Scientist: Start with the surface. What does the binder cover?

Colleague: The target is a DUF3553 domain-containing protein from Pseudomonadota. The antibody Fv lies across its strands. One stretch runs Ser68, Lys69, Val70, Ile71, Leu72: greasy in the middle, with a positive charge beside it. Nearby are Glu53, Gln58, Leu59 and Ala60, with His43 and Phe46 on another strand and Phe75 in a loop. So the site mixes hydrophobic patches, exposed strand backbone and a few charges.

Scientist: Here are the sequences, with each antibody chain numbered straight through from its first residue.

Target: MAVTSRKIAPGAKPKVTRPKKVAAAPAEVEYVSPFSVGTRVTHASFGDGEIAEITKNQLAIRFDNAGSKVILDSFVTRQRS

Starting design: VH: QVQLVQSGAEVKKPGSSVKVSCKASGGNFRRLALSWVRQAPGQGLEWMGWIVPLRDSTNYAQKFQGRVIITADESSNTAYMELNSLKSEDTAVYYCAKESSNVDDYGSFDINVYILIWGQGTMVTVSS VL: DIVLTQTPLSLPVSLGDQASISCRSSQSLLHFFEDNPFHWYLQKPGQSPKLLIYKASNRASGVPDRFSGSGSGTDFTLKISRVEAEDLGVYFCSQSTLLRRLTFGAGTKLELK

Here is the predicted structure of the unmutated complex.
């Protein structure tokens, strides 16, 4: 399941003990990737590949015929079996 | 040619926050990959994180998770780095920097990146 | 995280000397992708860092051919065949493997004896 760049899930906020003008840092909204490491995916131009690593909406993918690339997750779909 | 111009020096108290700006000119701002790197006086370089304004794609160094927020404003071609809960050890020059590749039309980044262009740096001094 | 260890941390030279700076990665950089994701930067006094060598051995635009980089895997070397005054400063190695996370070595200060 893909989460848009407008995050809705709250994270922990640091407690600022002495600010007059400094608010606590906004909680960083946790991005939940719709994919898992090892999932096979398809890109319209690069073909099929396997996810090697995930950070937020970024996927490191080893493509079968296009080498390794970092792809924004909105540009791939799960490979059809 | 992309150029990066940063906001001026700041003096901050411990526990406060700082927000450094980095205006990019040239290039396609939405697809630039911009890193933030800091350097404490007399010390080495420490990568903090990066942003591509396209899809608000960010990645932060583990050391700064929860304290740093990197954002971009496409209407002004300006990226921002906000560091919260400042401590004296956060005294440093903060650089914005353009990475070697942009996001292409296929949503792809070059995985083997280096920093091609550095901003002039912004001195942030944290003292009581 | 990958740790880069530079040696020496300080390298005193006379002008005209050859200089050699080493950088060792805590992990091999070969396993992720085709190219060496390893780079060198020079920071001259009072300036921002600037790219010197990218992908282990490629000189950046405007970098003289007295600079050469070599290595792969865990061991990387920067050499200067004849040190000039404009070469003085701090040299940083860097890596950029997977998901574009960057790390830097501690730096090597090239300075006059």
């Amino acid at each position: 399941m893909a989460v848009t760049s407008r995050k809705i899930a709250p994270g922990a906020k640091p407690k600022v003990t002495r600010p007059k003008k400094v608010a606590a840092a906004p909680a960083e909204v946790e991005y939940v990737s719709p994919f898992s490491v090892g999932t096979r995916v398809t890109h319209a131009s690069f073909g099929d590949g396997e996810i090697a690593e995930i950070t937020k909406n970024q996927l490191a993918i080893r493509f079968d015929n296009a080498g390794s690339k970092v792809i924004l997750d909105s540009f791939v779909t799960r490979q059809r079996s | 040619q992309v150029q990066l111009v940063q906001s001026g020096a700041e003096v901050k108290k411990p526990g406060s926050s700082v927000k450094v700006s980095c205006k990019a000119s040239g290039g396609n701002f939405r697809r630039l990959a911009l890193s933030w790197v800091r350097q404490a006086p007399g010390q080495g370089l420490e990568w903090m994180g990066w942003i591509v304004p396209l899809r608000d794609s960010t990645n932060y160094a583990q050391k700064f998770q929860g304290r740093v927020i990197i954002t971009a404003d496409e209407s002004s071609n300006t990226a921002y780095m906000e560091l919260n809960s400042l401590k004296s050890e956060d005294t440093a020059v903060y650089y914005c920097a353009k990475e070697s590749s942009n996001v292409d039309d296929y949503g792809s980044f070059d995985i083997n990146v280096y920093i091609l262009i550095w901003g002039q740096g912004t001195m942030v001094t944290v003292s009581s | 995280d990958i740790v880069l260890t530079q040696t020496p941390l300080s390298l005193p030279v006379s002008l005209g000397d050859q200089a050699s700076i080493s950088c060792r990665s805590s992990q091999s950089l070969l396993h992720f992708f085709e190219d060496n994701p390893f780079h060198w930067y020079l920071q001259k006094p009072g300036q921002s860092p600037k790219l010197l060598i990218y992908k282990a051995s490629n000189r950046a635009s405007g970098v003289p051919d007295r600079f050469s980089g070599s290595g792969s895997g865990t061991d990387f070397t920067l050499k200067i065949s004849r040190v000039e005054a404009e070469d003085l400063g701090v040299y940083f190695c860097s890596q950029s493997t997977l998901l574009r996370r960057l790390t830097f070595g501690a730096g090597t200060k090239l300075e006059l004896k």

Colleague: Keep in mind that the structures and the outcomes are both computed: any change in binding here is a prediction, and nobody has measured it.

Scientist: The first design carries heavy S57T, in CDR-H2. It adds one methyl group and keeps the hydroxyl. What happens?

Colleague: It is more likely to bind, by the model, and becomes the best design so far. Ser57 hydrogen-bonds to target Asn57 and Gln58. Thr57 keeps the bond to Asn57 and now rests against Gln58 and Leu72. The extra methyl probably helps by giving Leu72 a greasy contact while the polar group stays.

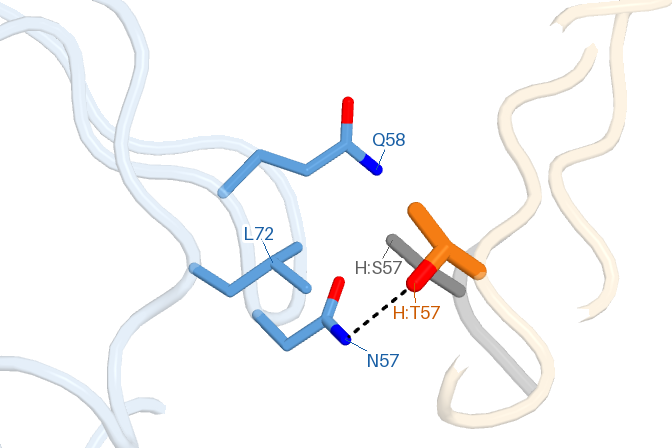
Close-up of heavy S57T, with the old side chain in gray, the new one in orange, and target residues Asn57, Gln58 and Leu72 in blue. Only one of the repeated predictions is pictured each time, with dashes for its possible hydrogen bonds; only those that persist from model to model count as bonds in the text.

Scientist: Next, two mutations together: heavy G107L in CDR-H3 and light F32Q in CDR-L1.

Colleague: That pair scores far below the best design so far, so neither is kept. Gly107 pairs backbone to backbone with target Leu72, and light Phe32 lies against Ala52 and Arg62. The model cannot place the variant reliably, so its new contacts can't be read. Leucine's bulk beside the strand or the loss of an aromatic ring could each be to blame, and this design can't separate them.

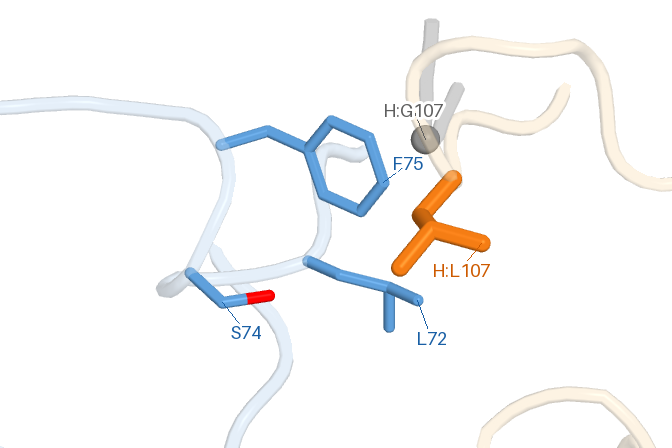
Close-up of heavy G107L, laid onto the earlier design's pose, with target residues Leu72, Ser74 and Phe75.

Scientist: Light N36D, also in CDR-L1, swaps a neutral side chain for an acid of similar size.

Colleague: It scores level with the best design so far, which stays as it is. Neither Asn36 nor Asp36 has a lasting contact with the target, which fits the flat result. Light Phe32 gains a backbone hydrogen bond to Ser68 and light Arg100 touches Val70, but the prediction doesn't move with them.

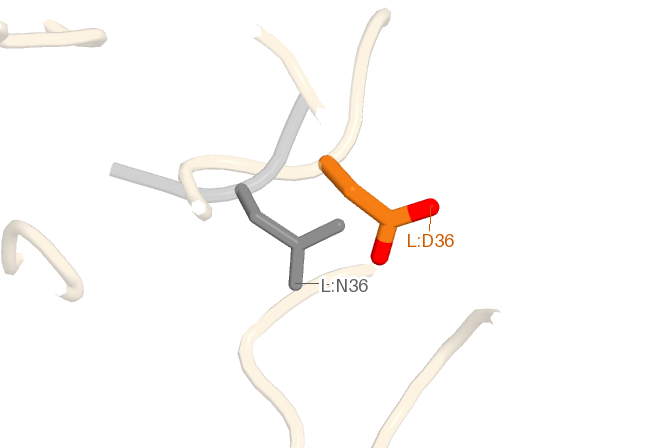
Close-up of light N36D, with no target residue close enough to be drawn.

Scientist: Now three at once: heavy T58P in CDR-H2, heavy F109Y in CDR-H3 and light L99G in CDR-L3.

Colleague: The triple is predicted to bind far more weakly, and it is dropped. In the best design so far, Thr58 hydrogen-bonds to Lys56 and, through its backbone, to Gln58. Phe109 pairs with the backbone of Val70 and covers Val70 and Leu72. Light Leu99 sits on Glu53, Thr55, Ala60 and Val70. Glycine has no side chain to fill that last spot, but the variant has no dependable pose, and the blame can't be divided among the three.

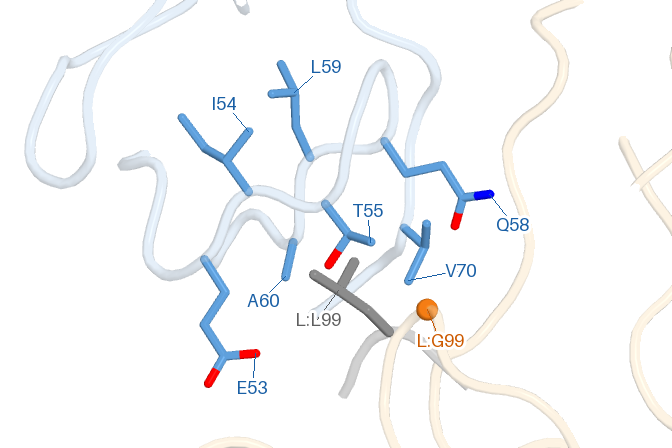
Close-up of light L99G, with target residues Glu53, Ile54, Thr55, Gln58, Leu59, Ala60 and Val70.

Scientist: Heavy F109Q comes alone, putting a polar amide where the aromatic ring was.

Colleague: This one is expected to hurt binding, so Phe109 stays. Gln109 keeps the backbone pairing with Val70 but loses the packing on Val70 and Leu72. The pose shifts as well, and Thr57 lets go of Leu72 while Thr58 loses its bonds to Lys56 and Gln58. The likely reason is that a polar side chain is a poor match for those two greasy residues.

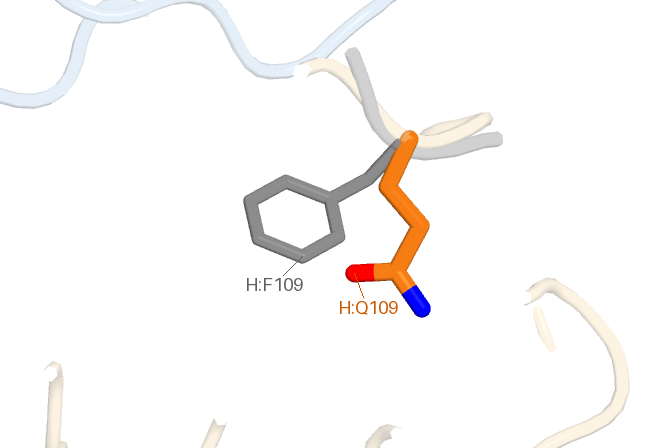
Close-up of heavy F109Q, with the old binder laid onto the new pose and no target residue close enough to be drawn.

Scientist: Another triple: heavy R55F in CDR-H2, heavy Y106P in CDR-H3 and light F38L in CDR-L1.

Colleague: By the model it is less likely to bind than the best design so far, and none of the three is carried forward. Arg55 lies on Leu72 and hydrogen-bonds to Ser74. Tyr106 bonds to His43 through its backbone and covers His43, Ser45 and Phe46. Light Phe38 has no steady contact. The variant's placement is too uncertain to interpret, so the cause stays open.

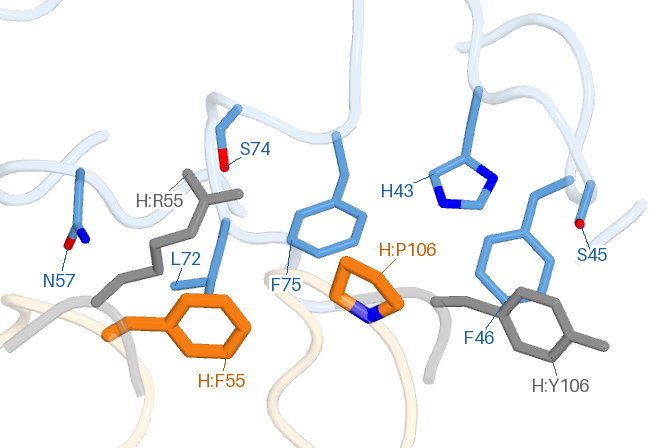
Close-up of heavy Y106P and heavy R55F, laid onto the earlier design's pose, with target residues His43, Ser45, Phe46, Asn57, Leu72, Ser74 and Phe75.

Scientist: And heavy T58D with heavy G107Y, one in CDR-H2 and the other in CDR-H3?

Colleague: The pair is expected to be a weaker binder, and the best design so far is unchanged. Asp58 makes no steady contact, so Thr58's bonds to Lys56 and Gln58 are gone. Tyr107 reaches Phe75 but gives up the backbone pairing with Leu72. The binder shifts: heavy Asp110 gains a salt bridge with Lys69, while Trp50 and Thr57 come off Gln58. The gains evidently don't cover the losses, though which mutation costs more is unknown.

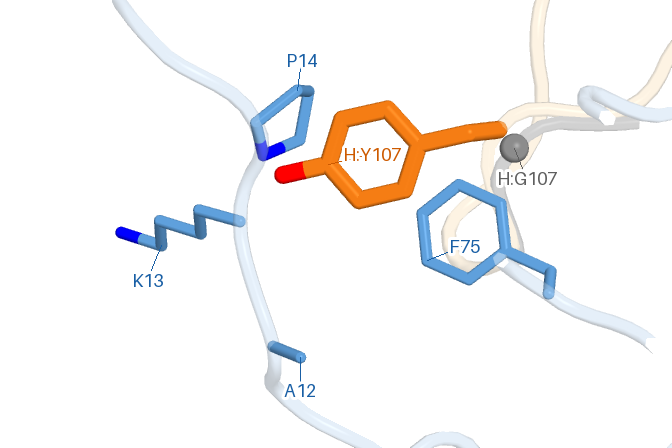
Close-up of heavy G107Y, with the old binder laid onto the new pose and target residues Ala12, Lys13, Pro14 and Phe75.

Scientist: Heavy Y106D and heavy I111A both fall in CDR-H3, and both shrink a side chain.

Colleague: Together they are predicted to bind more tightly, and this becomes the best design so far. Asp106 keeps the backbone bond to His43 and adds a hydrogen bond to Ser45, though Tyr106's cover over Phe46 goes. Ile111 had lain on Ser68, Lys69 and Val70; Ala111 only grazes Val70. A small acid may suit the polar edge near His43 and Ser45, but the two mutations came as a pair, so neither can claim the gain.

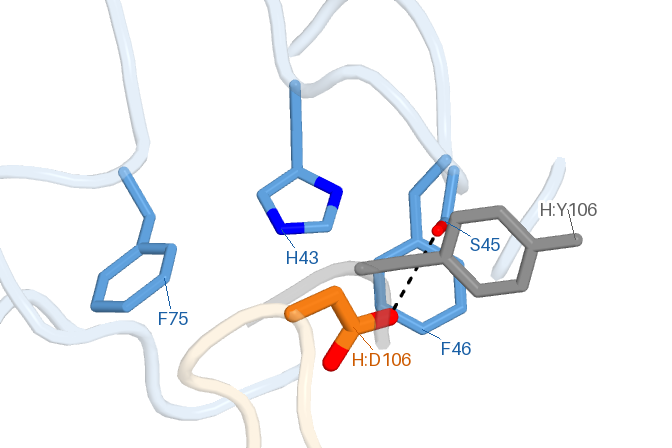
Close-up of heavy Y106D, with target residues His43, Ser45, Phe46 and Phe75.

Scientist: Then heavy D106P, at that same CDR-H3 position.

Colleague: It scores below the best design so far, so Asp106 remains. Pro106 touches Phe75 but loses both hydrogen bonds, to His43 and Ser45. The pose moves too: Leu54 and Thr57 leave Leu72, and Arg55 loses Ser74. Proline has no polar side chain to replace the acid, which probably explains part of the drop.

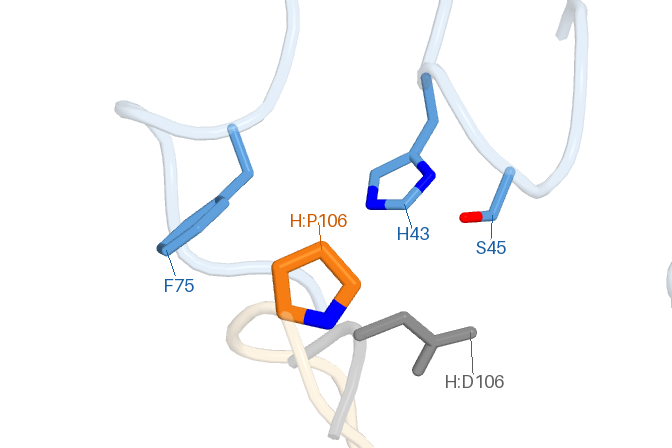
Close-up of heavy D106P, with the old binder laid onto the new pose and target residues His43, Ser45 and Phe75.

Scientist: Light D35E and light P37A are two more changes in CDR-L1.

Colleague: No real difference: the pair scores about even with the best design so far and isn't adopted. Neither position has a steady contact before or after. Around them, light Phe32 gains Ala60, while Asp106 loses its bond to Ser45 and light Arg100 leaves Val70. These small exchanges seem to cancel out.

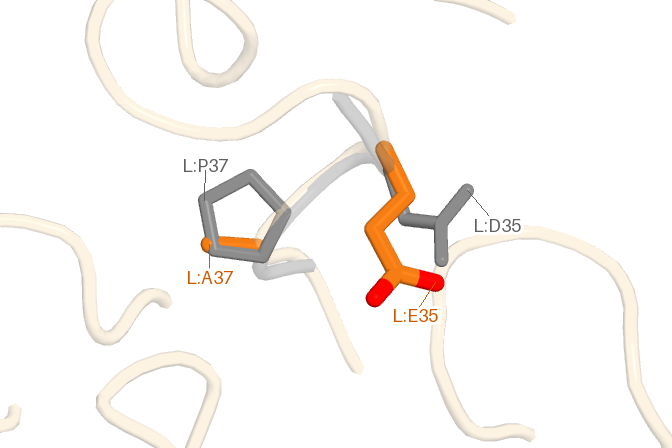
Close-up of light D35E and light P37A, with the old binder laid onto the new pose and no target residue close enough to be drawn.

Scientist: Now heavy A33L in CDR-H1, light H31E in CDR-L1 and light R100G in CDR-L3, all in one design.

Colleague: That triple is expected to be a far stronger binder, and it becomes the best design so far. Light His31 only brushed Arg62; Glu31 forms a backbone hydrogen bond to it, and its negative charge should also suit a positive neighbor. Leu33 touches nothing on the target, and Gly100 gives up most of Arg100's contact with Val70. Elsewhere, Asp106 now bonds to His43 and reaches Phe75, and heavy Ser108 meets Ile71, while Arg55 loses Ser74. How much each mutation contributes can't be told.

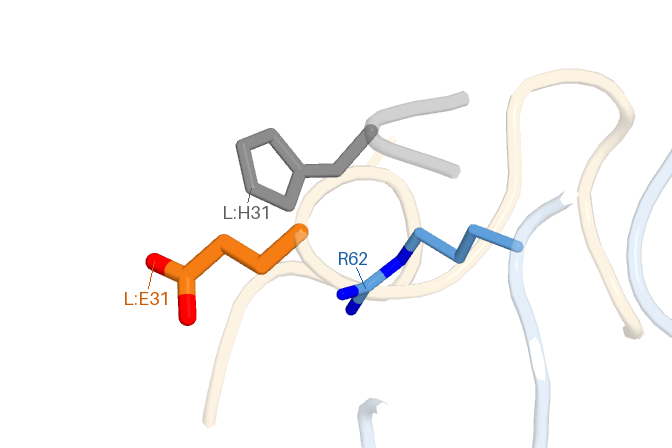
Close-up of light H31E, with target residue Arg62.

Scientist: Heavy A111Q puts a longer, polar side chain back at a CDR-H3 position that had been made small.

Colleague: It is far less likely to bind, by the model, and Ala111 stays. In the best design so far, Ala111 pairs backbone to backbone with Ser68 and sits on Ser68 and Lys69. Gln111 loses all of that, touches Val70 instead, and the pose shifts. The larger side chain probably keeps the loop from lying close to the strand.

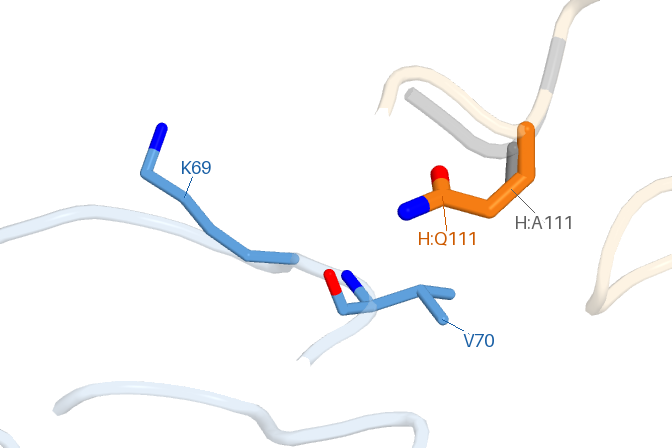
Close-up of heavy A111Q, with the old binder laid onto the new pose and target residues Lys69 and Val70.

Scientist: Light L99M, in CDR-L3, trades a branched greasy side chain for a longer, unbranched one.

Colleague: The mutation is expected to help, and it is carried forward in the new best design so far. Leu99 packs against Glu53, Gln58 and Ala60. Met99 keeps all three and adds Leu59, plausibly because its extra length reaches further over the same patch.

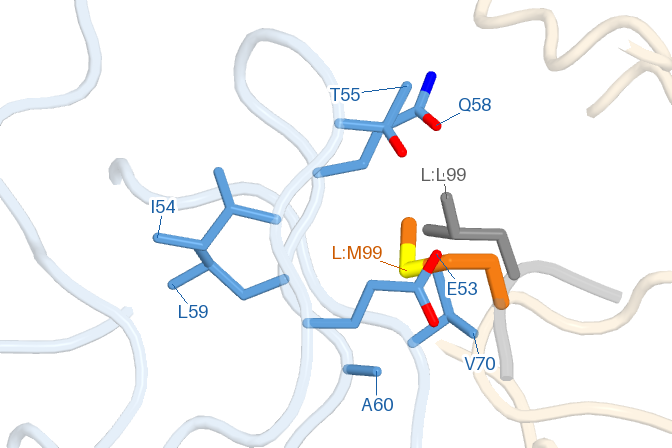
Close-up of light L99M, with target residues Glu53, Ile54, Thr55, Gln58, Leu59, Ala60 and Val70.

Scientist: Heavy T57V and heavy N59W in CDR-H2 come with heavy F109L in CDR-H3.

Colleague: They score far below the best design so far, and all three are rejected. Thr57 covers Leu72, Asn59 hydrogen-bonds to Gln58, and Phe109 both pairs with and packs on Val70. With no reliable pose for the variant, the contacts can't show which loss matters most.

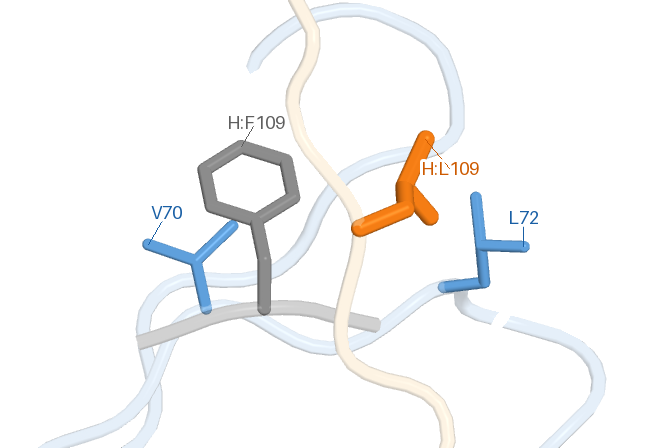
Close-up of heavy F109L, with target residues Val70 and Leu72.

Scientist: And light M99S, in CDR-L3, which makes the side chain short and polar?

Colleague: It is predicted to bind more weakly, so Met99 stays. Ser99 gains a hydrogen bond to Glu53 but drops the packing on Gln58, Leu59 and Ala60. One polar contact apparently doesn't make up for the lost greasy cover.

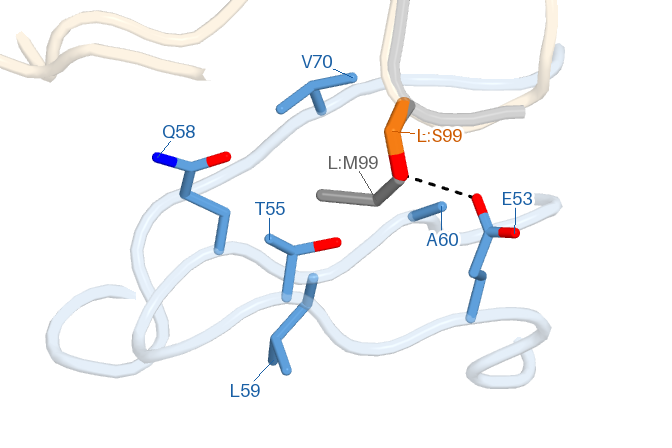
Close-up of light M99S, with target residues Glu53, Thr55, Gln58, Leu59, Ala60 and Val70.

Scientist: Which design ends up on top?

Colleague: The one with light L99M, built on everything kept before it. It carries heavy S57T, Y106D, I111A and A33L, with light H31E, R100G and L99M, and it scores far above the start.

Best design: VH: QVQLVQSGAEVKKPGSSVKVSCKASGGNFRRLLLSWVRQAPGQGLEWMGWIVPLRDTTNYAQKFQGRVIITADESSNTAYMELNSLKSEDTAVYYCAKESSNVDDDGSFDANVYILIWGQGTMVTVSS VL: DIVLTQTPLSLPVSLGDQASISCRSSQSLLEFFEDNPFHWYLQKPGQSPKLLIYKASNRASGVPDRFSGSGSGTDFTLKISRVEAEDLGVYFCSQSTLMGRLTFGAGTKLELK

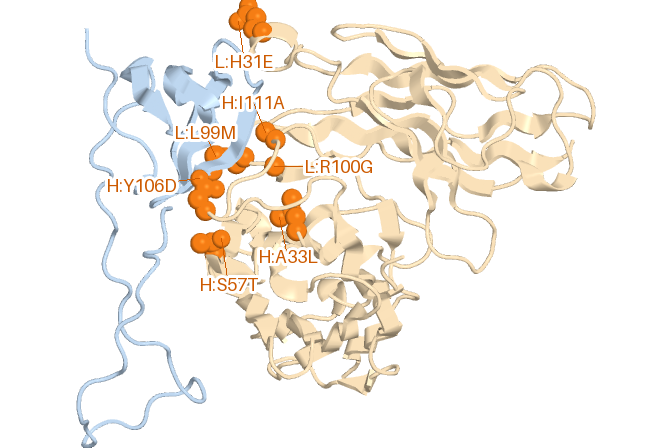
The whole final complex, with the target in pale blue, the binder in pale orange, and the side chains that differ from the start as orange spheres.

Scientist: So what does this target want from a binder?

Colleague: The predictions favor greasy cover on two patches. Over Val70, heavy 109 wants an aromatic: Phe109 beats glutamine in a clean test, while tyrosine and leucine failed only in company. Over Glu53, Gln58, Leu59 and Ala60, light 99 wants a long, flexible hydrophobic: methionine beats leucine, and serine falls short.

Scientist: And the rest of the heavy chain?

Colleague: Threonine suits heavy 57, where it beats serine alone. Heavy 106 favors aspartate over proline near His43; its edge over tyrosine is less certain, because I111A came with it. Heavy 111 looks best small: glutamine there is clearly disfavored, though the step from isoleucine to alanine was never tested alone. Glycine at 107 and threonine at 58 look worth keeping, but their replacements were only tried in combinations.

Scientist: What about the light chain's first loop?

Colleague: Glutamate at light 31, near Arg62, is promising but unproven by itself. Light 35, 36 and 37 make no steady contact, and the changes tried there barely matter. What to avoid is polar side chains over the greasy patches, bulk at heavy 111 and proline at heavy 106.